# Questions and answers on a helical site rich in acid and glutamine

What does a small binder meet on this target? Most distinctively, it meets a glutamate on a helix, with leucine and isoleucine side chains close by. A partner there has to satisfy a negative charge and cover apolar surface at the same time. The target is a hemerythrin domain-containing protein from Pseudomonadota, and the binder is a 63-residue minibinder.

Target sequence: MSQISQYMTQDHRACDERFASAEEAVSTQDWESAAVQFEGFQQAMERHLGMEEETLFPEFEQATGNTMGPTQMMRMEHEQMRDLIRQLAAALHAQDVDTYLGVSETLLIMMQQHNVKEEQILYPMTDQALGGTDVLDRMQQR

Starting binder sequence: MVAFAREFEELARENFGPPDPEEFLRAMDRILAEIQDELRGDREERREEIRAFFRYVRERLAQ

Predicted complex (target, then binder):
């Protein structure tokens, strides 16, 4: 497994853990902890998506000439996830447990489908196209 | 989730090894479209089933 795949997959697991922590805090109605945990999740997700959108995807597209392939689909899914995260933020501020957990279930499925596609298809392609470049170093410095 | 795990095992058996990742992922998408109507139990139980399914998916694709 190359360095890009390993780093980005590990970052997926870190985001997964933060998501679960926020979920748990809301499910127990620990609103002080929920606010802290959700902010941590939101920041981790925006860092992850930013690394991809600002660095990984553009470098992959430039190296391969492929802009109509997997990175276009991933960007579309990123916007869908952002919309769900906005709905989570609204439910959190309203202290609406039922809405938060309902939207959270939808986001869980979308994140895991999205992440598996990246881990199994896209990231290996980026290892081949961008291995030996400074792309990973630039993503890690964000 | 047992039924979905069984379908994955049959794909692997038919190909005499782990399934092609793209073919498996397309099957995963079709199964998940059906799963959302079939999930039962409270939210905590459903979340655990969803997480268990994706752990299984990753384990199978790593082989």
């Amino acid at each position: 497994m190359s360095q890009i795949s390993q780093y980005m997959t590990q970052d997926h697991r870190a985001c997964d853990e933060r998501f679960a922590s926020a979920e748990e805090a809301v499910s127990t109605q620990d609103w002080e902890s929920a606010a802290v945990q959700f902010e941590g999740f939101q920041q981790a997700m925006e860092r992850h998506l930013g690394m991809e959108e600002e660095t990984l995807f553009p470098e992959f597209e430039q190296a391969t000439g492929n802009t109509m392939g997997p990175t276009q689909m991933m960007r579309m899914e990123h916007e869908q996830m952002r919309d769900l995260i906005r709905q989570l933020a609204a439910a959190l501020h309203a202290q609406d447990v039922d809405t938060y957990l309902g939207v959270s279930e939808t986001l869980l499925i979308m994140m895991q489908q999205h992440n598996v596609k990246e881990e199994q298809i896209l990231y290996p392609m980026t290892d081949q196209a961008l291995g030996g470049t400074d792309v990973l170093d630039r993503m890690q410095q964000r | 989730m047992v039924a979905f795990a069984r379908e994955f095992e049959e794909l692997a058996r038919e190909n005499f090894g782990p399934p092609d990742p793209e073919e498996f992922l397309r099957a995963m998408d079709r199964i998940l479209a059906e799963i959302q109507d079939e999930l039962r139990g409270d939210r905590e139980e459903r979340r655990e089933e969803i997480r268990a399914f994706f752990r299984y998916v990753r384990e199978r694709l790593a082989q």

That glutamate is the target's E105. Around it lie the target's E23, L108 and I109, and further along the site come Q112, Q113, V116, K117, E119 and I121, with R13 and D16 nearby. In the starting design, helix 2 of the binder lies mainly along Q113, V116 and K117. Helix 3 runs from L101 and E105 to Q112 and E119, using arginines, I50 and F54.

The structures and the binding outcomes here are computed, not measured; however reasonable they look, they remain predictions. Each candidate changes two binder residues in the current lead, and its replacements are kept only if the candidate is predicted to be better.

## F54N and R58E

Q: Helix 3 of the starting design, which is the first lead, carries F54 and R58. What happens when F54N and R58E are made together?

A: The pair is predicted to be severely damaging, so the lead stays as it is. In the lead, F54 lies against the target's Q112 and Q113. R58 forms a salt bridge with E119, hydrogen-bonds to Q112 and touches V116, despite sitting near the like-charged R13. The candidate has no dependable modelled placement, so its new contacts cannot be read. A likely reason is that E58 brings a negative charge to E119, where R58 brought a positive one.

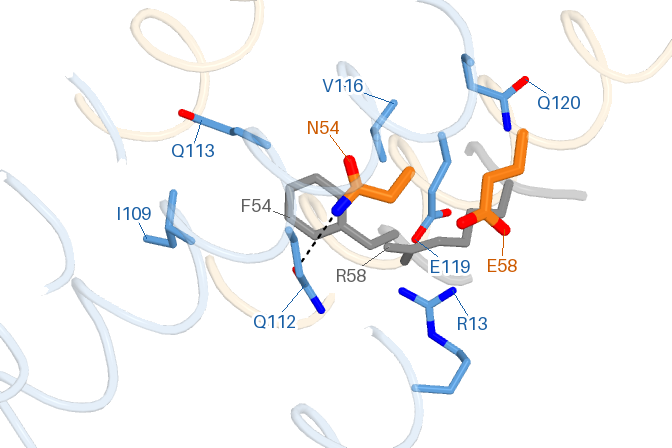
Close-up of F54N and R58E, with the old side chains in gray, the new ones in orange and the target's R13, I109, Q112, Q113, V116, E119 and Q120 in blue. Each close-up shows one of several predicted models, with close polar atoms joined by dashes; a bond that most other predictions lack is treated as absent in the text.

## R51Y and R58L

Q: Two arginines on helix 3 change here, through R51Y and R58L. Can the lead do without both charges?

A: This candidate is predicted to be highly deleterious, and the lead is unchanged. R51 makes a salt bridge with the target's E23 and rests on L108, while R58 has the E119 and Q112 contacts already described. The model does not settle on a trustworthy pose for the new pair. Neither tyrosine nor leucine carries a positive charge for these glutamates, which may be the cause, but the two effects cannot be separated.

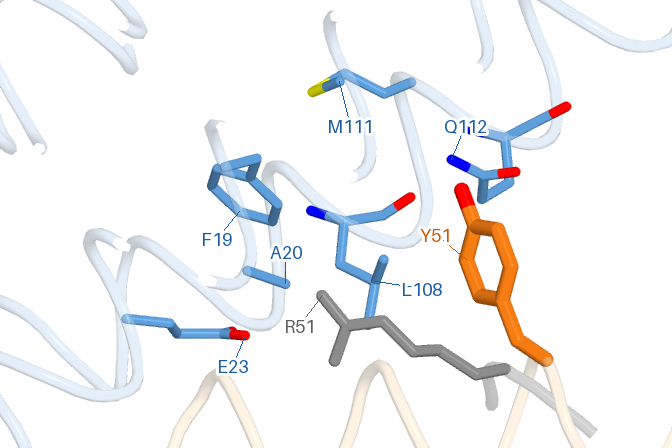
Close-up of R51Y, with the variant laid onto the earlier design's pose, beside the target's F19, A20, E23, L108, M111 and Q112.

## D29P and R46I

Q: One replacement falls on helix 2, D29P, and one on helix 3, R46I. How does the candidate fare?

A: A large loss is predicted, making the pair strongly damaging; the lead remains. D29 hydrogen-bonds to the target's Q113 and pairs with K117, and R46 both packs against E105 and forms a salt bridge with it. No reliable arrangement emerges for P29 and I46. Isoleucine cannot offer E105 a positive charge, which is a plausible part of the loss, although D29P may contribute as well.

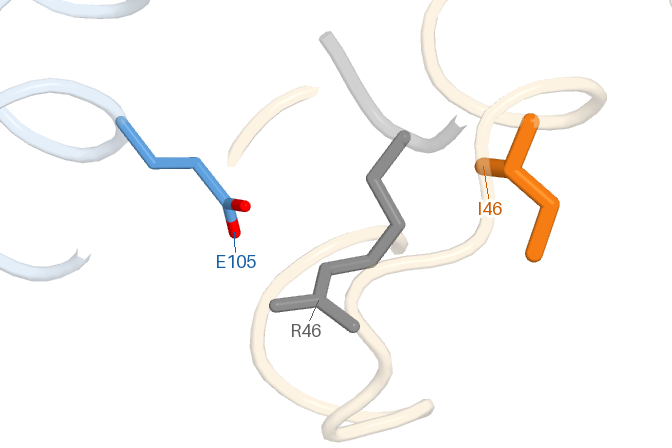
Close-up of R46I, with the variant laid onto the earlier design's pose, beside the target's E105.

## R43Y and R58K

Q: What if helix 3 takes R43Y, while R58K keeps a positive charge at position 58?

A: The candidate is predicted to be deleterious, though less drastically than a collapse of the interface, and it is not adopted. R43 starts with a salt bridge to the target's D98 and a contact with L101; Y43 keeps L101, adds G102 and loses D98. K58 still hydrogen-bonds to Q112 and touches V116, but its salt bridge is now with D16 instead of E119. The lost charge at position 43 may matter, since tyrosine cannot pair with D98 as arginine does.

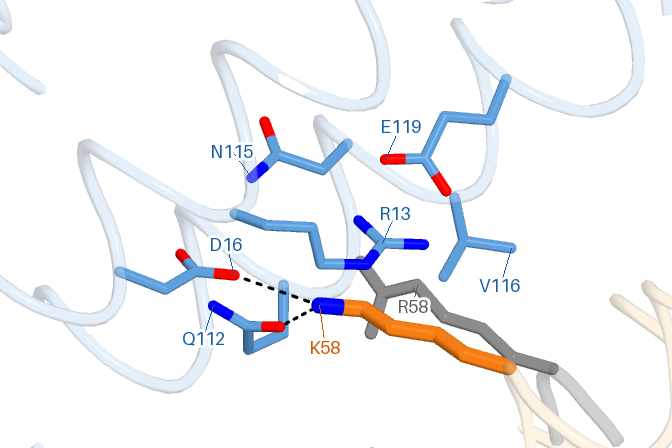
Close-up of R58K beside the target's R13, D16, Q112, N115, V116 and E119.

## D29N and R46Y

Q: D29N on helix 2 is a modest change in size, and R46Y on helix 3 swaps a charge for an aromatic ring. Is the combination accepted?

A: No: it is predicted to be severely damaging, and the lead holds. The contacts at stake are D29 with the target's Q113 and K117, and R46 with E105. The candidate's pose is too uncertain to show what replaces them. As with isoleucine at position 46, tyrosine lacks the positive charge that faces E105, a reasonable but unproven explanation while D29N is also present.

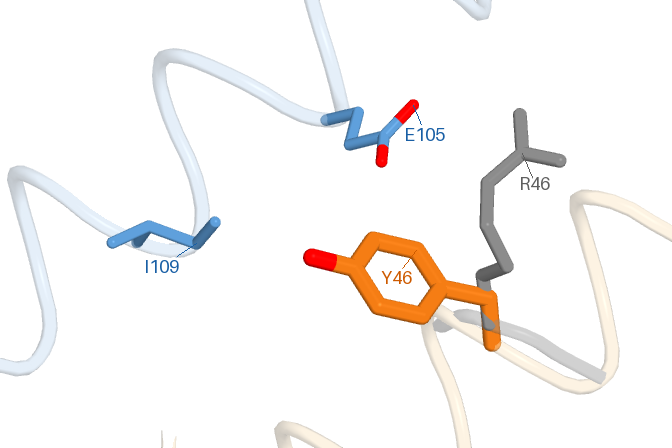
Close-up of R46Y beside the target's E105 and I109.

## L25F and D29R

Q: Helix 2 now changes at two places, with L25F and D29R. What does a larger ring beside a reversed charge do?

A: The pair is predicted to be beneficial, and both replacements enter the current lead. L25 touches the target's V116, K117 and I121; F25 keeps the first two, while the binder's P21 picks up I121. D29 gives up its hydrogen bond to Q113 and its salt bridge with K117, and R29 only grazes Q113. M28 loses its contact with Q113, and R58 its contact with V116. The larger apolar surface of F25 may help, but the contacts do not clearly explain the gain or divide it between the two.

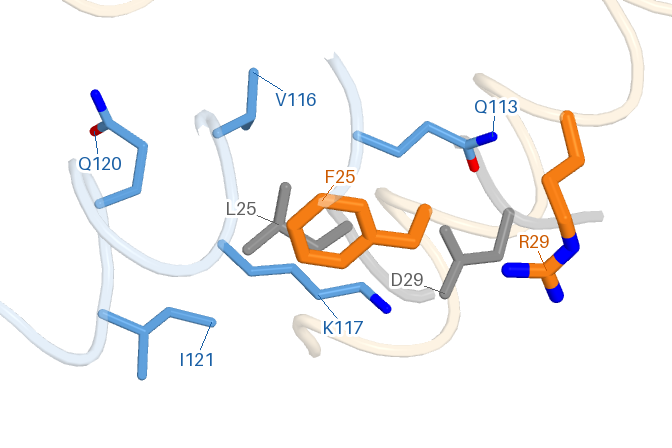
Close-up of L25F and D29R beside the target's Q113, V116, K117, Q120 and I121.

## V2S and R47L

Q: V2S lies in a loop near the start of the binder, and R47L sits on helix 3. Does the new lead gain from them?

A: Yes, the candidate is predicted to be advantageous, and S2 and L47 are carried forward. Position 2 has no lasting target contact before or after. R47 packs on the target's E23 and forms salt bridges with E23 and E24, whereas L47 rests on E105. Losing two charge pairs would not suggest an improvement, so the contacts leave this result unexplained.

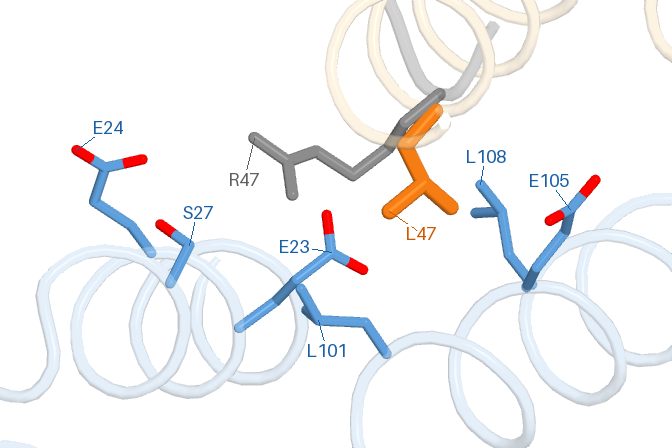
Close-up of R47L beside the target's E23, E24, S27, L101, E105 and L108.

## M28S and F54S

Q: Two apolar residues become small and polar: M28S on helix 2 and F54S on helix 3. Is that acceptable?

A: The prediction is strongly deleterious, and the lead is kept. M28 makes only marginal contact with the target's Q113 and V116, and S28 gains a hydrogen bond to Q113. F54 covers both Q112 and Q113, while S54 reaches only Q112. The binder's R43 also loses its salt bridge with D98. Serine is much smaller than phenylalanine and has no ring, so lost coverage at position 54 is a likely contributor.

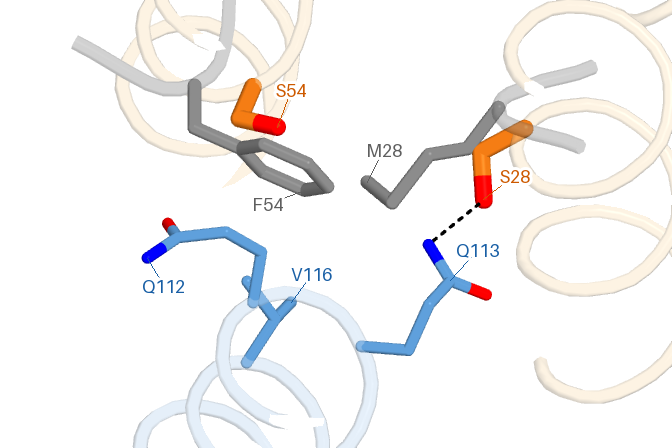
Close-up of M28S and F54S beside the target's Q112, Q113 and V116.

## F54L and L61Y

Q: Would an apolar but non-aromatic residue serve at position 54? The candidate combines F54L with L61Y, both on helix 3.

A: It is predicted to be severely damaging, so neither replacement is kept. F54 lies over the target's Q112 and Q113, and L61 packs on Q120. With L54 and Y61, the modelled interface is not defined well enough to interpret. Leucine lacks phenylalanine's aromatic ring, which may be what the two glutamines miss, but L61Y could share the blame.

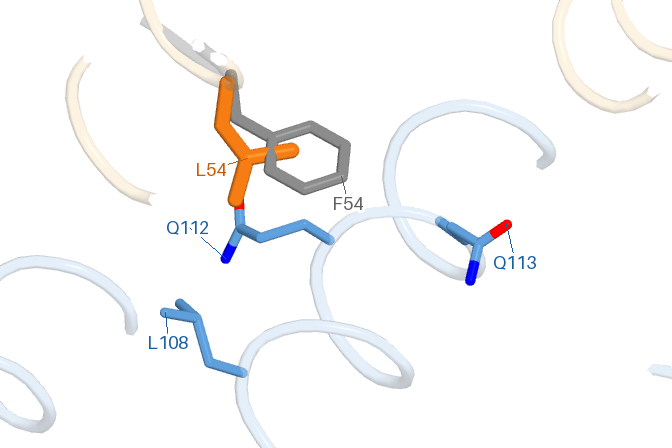
Close-up of F54L, with the variant laid onto the earlier design's pose, beside the target's L108, Q112 and Q113.

## P21G and R29F

Q: At the start of helix 2 comes P21G, and further along the same helix R29F. What is the effect on the lead?

A: A severe loss is predicted; the pair is deleterious and is set aside. P21 packs on the target's I121, and R29 makes slight contact with Q113. The model gives no firm position for the replacements. Glycine has no side chain with which to cover I121, a possible reason, though R29F is not cleared of responsibility.

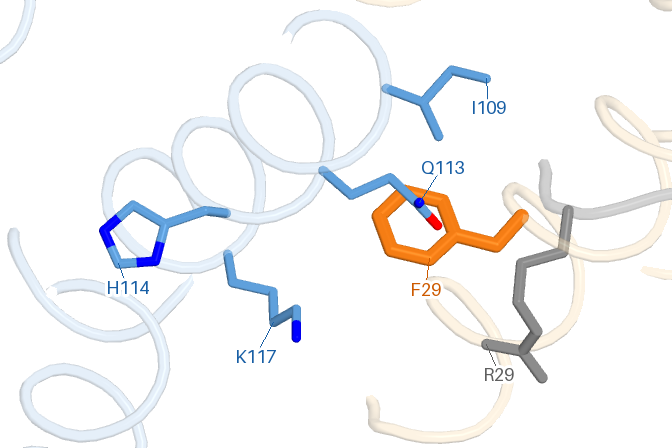
Close-up of R29F, with the variant laid onto the earlier design's pose, beside the target's I109, Q113, H114 and K117.

## Q36Y and R43N

Q: Q36Y on helix 2 adds bulk, and R43N on helix 3 removes a charge. Can the interface absorb both?

A: It apparently cannot: the candidate is predicted to be highly damaging, and the lead stands. Q36 hydrogen-bonds to the target's E105 and touches I109, while R43 pairs with D98 and packs on L101. What Y36 and N43 do is unclear, because no convincing pose results. Asparagine is neutral and so cannot form R43's salt bridge with D98, which may be part of the problem.

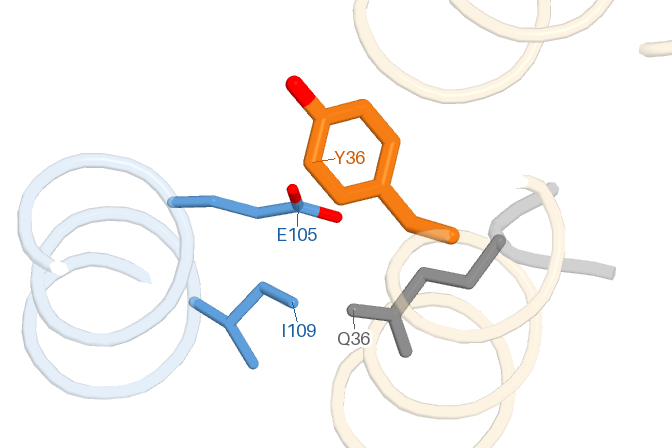
Close-up of Q36Y, with the variant laid onto the earlier design's pose, beside the target's E105 and I109.

## R43H and R58Q

Q: Both replacements are on helix 3: R43H and R58Q. Are polar side chains enough at these two positions?

A: The pair is predicted to be severely deleterious, leaving the lead untouched. R43 contacts the target's D98 and L101. R58 hydrogen-bonds to Q112 and forms a salt bridge with E119, while also packing on the like-charged R13. The new side chains cannot be placed with confidence. Glutamine is polar but uncharged, so it cannot replace the salt bridge to E119; that fits the loss, without excluding R43H.

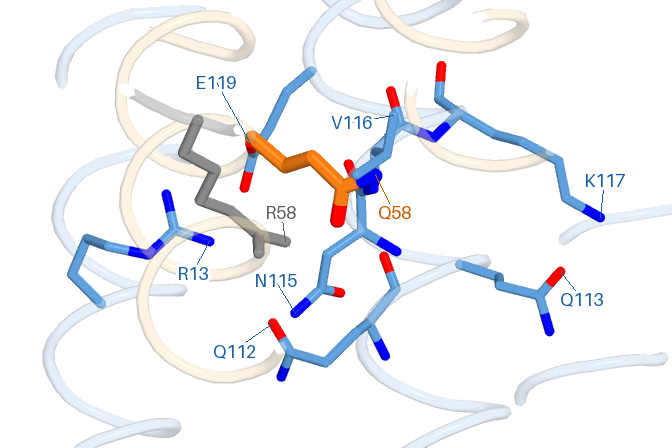
Close-up of R58Q, with the variant laid onto the earlier design's pose, beside the target's R13, Q112, Q113, N115, V116, K117 and E119.

## Q36I and E49Q

Q: Here Q36I puts an apolar side chain on helix 2, and E49Q neutralizes a charge on helix 3. Is the lead improved?

A: It is not; the candidate is predicted to be damaging, to a plain rather than extreme degree, and is dropped. Q36 loses its hydrogen bond to the target's E105, and I36 retains only the contact with I109. Position 49 has no lasting target contact in either version, while the binder's R43 gains one with G102. Isoleucine's side chain cannot hydrogen-bond to E105, which is the simplest reading.

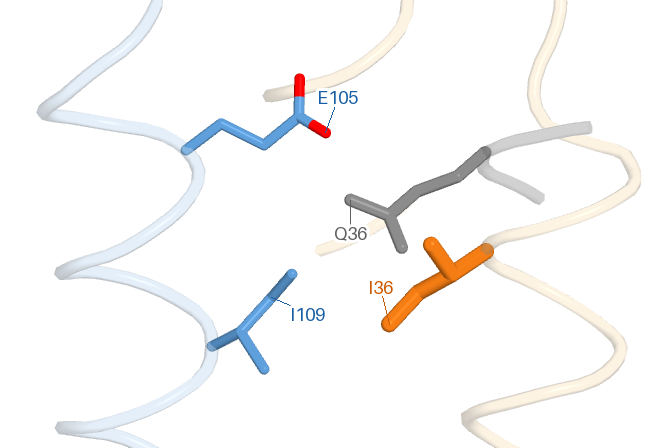
Close-up of Q36I beside the target's E105 and I109.

## N15R and M28L

Q: N15R is on helix 1, and M28L is on helix 2. Does this pair make a difference?

A: It is predicted to be beneficial, and R15 and L28 join the current lead. Position 15 has no lasting target contact before or after. M28 has only a faint touch on the target's Q113 and V116, and L28 does not hold even that. The contacts therefore do not account for the improvement, and neither replacement can be credited alone.

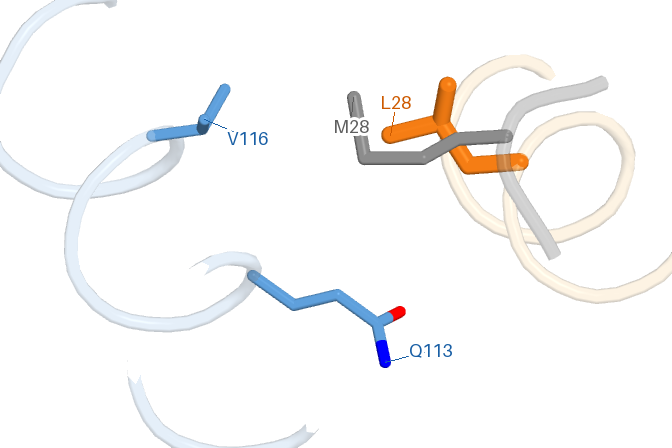
Close-up of M28L beside the target's Q113 and V116.

## P19A and D37T

Q: P19A is in the loop before helix 2, and D37T is on helix 2. Do they shift the prediction?

A: Hardly at all: the pair is predicted to be neutral, and the lead is retained. Neither position has a lasting target contact, before or after. That absence is consistent with the lack of any clear effect.

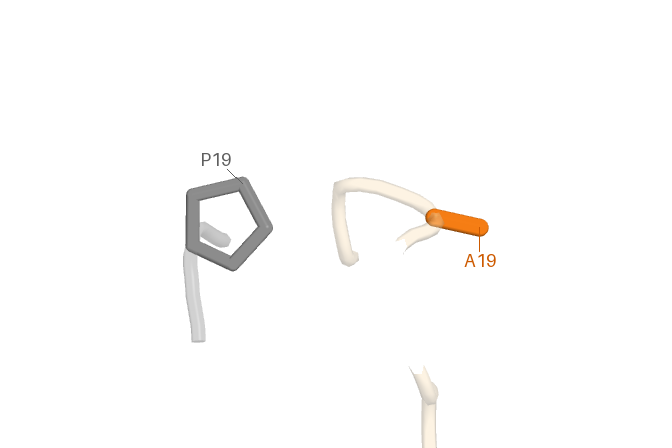
Close-up of P19A, with the old binder laid onto the new pose and no target residue close enough to be drawn.

## P19A and R55F

Q: P19A returns, this time with R55F on helix 3. Is the result the same?

A: Far from it: this candidate is predicted to be severely damaging, and the lead does not change. Neither P19 nor R55 has a lasting target contact, and the model finds no believable pose for the new version. Because P19A was tolerated beside D37T, R55F is the likelier source of trouble. The contacts do not show why.

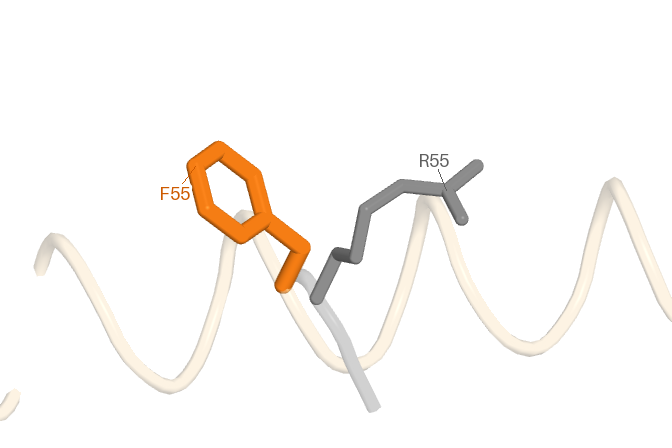
Close-up of R55F, with the variant laid onto the earlier design's pose and no target residue close enough to be drawn.

## R29Q and L32V

Q: R29Q and L32V both lie on helix 2. Can position 29 give up its charge?

A: The candidate is predicted to be tolerated, performing about as well as the lead, which is kept. R29 hydrogen-bonds to the target's Q113 and packs on it; Q29 keeps the hydrogen bond. L32 only brushes I109 and Q113, while V32 settles on I109. Polarity is preserved at position 29 and apolar character at 32, which may be why little changes.

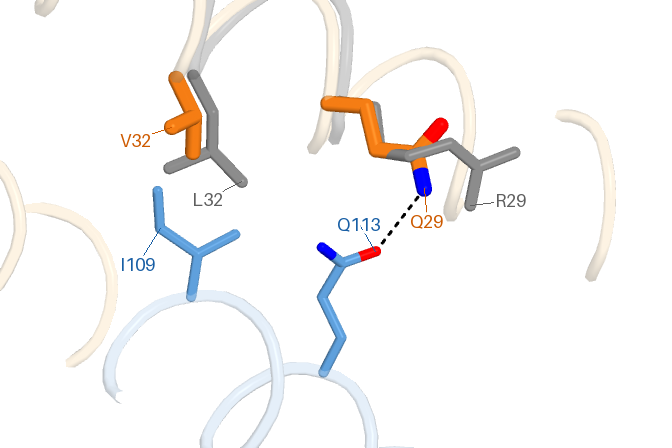
Close-up of R29Q and L32V beside the target's I109 and Q113.

## The overall best design

The best design is the lead that gained N15R and M28L. Relative to the start it also carries V2S, L25F, D29R and R47L, and it is predicted to be far better than the starting design.

Final binder sequence: MSAFAREFEELARERFGPPDPEEFFRALRRILAEIQDELRGDREERLEEIRAFFRYVRERLAQ

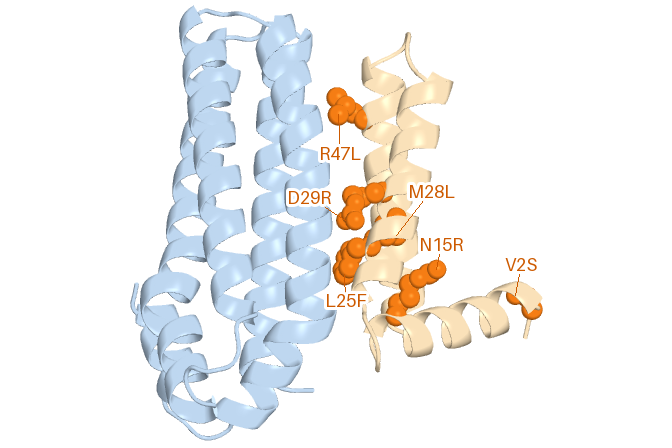
The whole final complex, with the target in pale blue, the binder in pale orange and the side chains that differ from the start shown as orange spheres.

## What does this target want from a binder?

The predictions favor a helix 3 that keeps its positive charges facing the target's acids. R46 meets E105, R51 meets E23, and R58 meets E119 and Q112. At position 58, glutamate, leucine and glutamine all appear in severely damaging pairs, and lysine in a milder loss, so arginine looks the safest choice. R43 also seems worth keeping, because tyrosine, asparagine and histidine all came with losses, but its partner replacements blur the case. Its salt bridge with D98 is absent from the final interface, where it packs on L101.

Position 54 favors phenylalanine against Q112 and Q113. Asparagine, serine and leucine all coincided with large losses, always beside a second replacement. I50, which was never varied, covers L108 and I109 next to E105.

On helix 2, the predictions favor apolar contact from P21 and F25 near I121 and V116, and a polar Q36 that can hydrogen-bond to E105. Position 29 accepts arginine or glutamine near Q113, while proline, asparagine and phenylalanine occurred only in failing pairs. Position 47 is a reminder that not every arginine is needed, since leucine there was part of an improvement.

What should be avoided is removing positive charge opposite E105, E23 or E119, or shrinking the aromatic group at position 54. Residues away from the interface deserve care too: R55F came with a severe loss that no contact explains.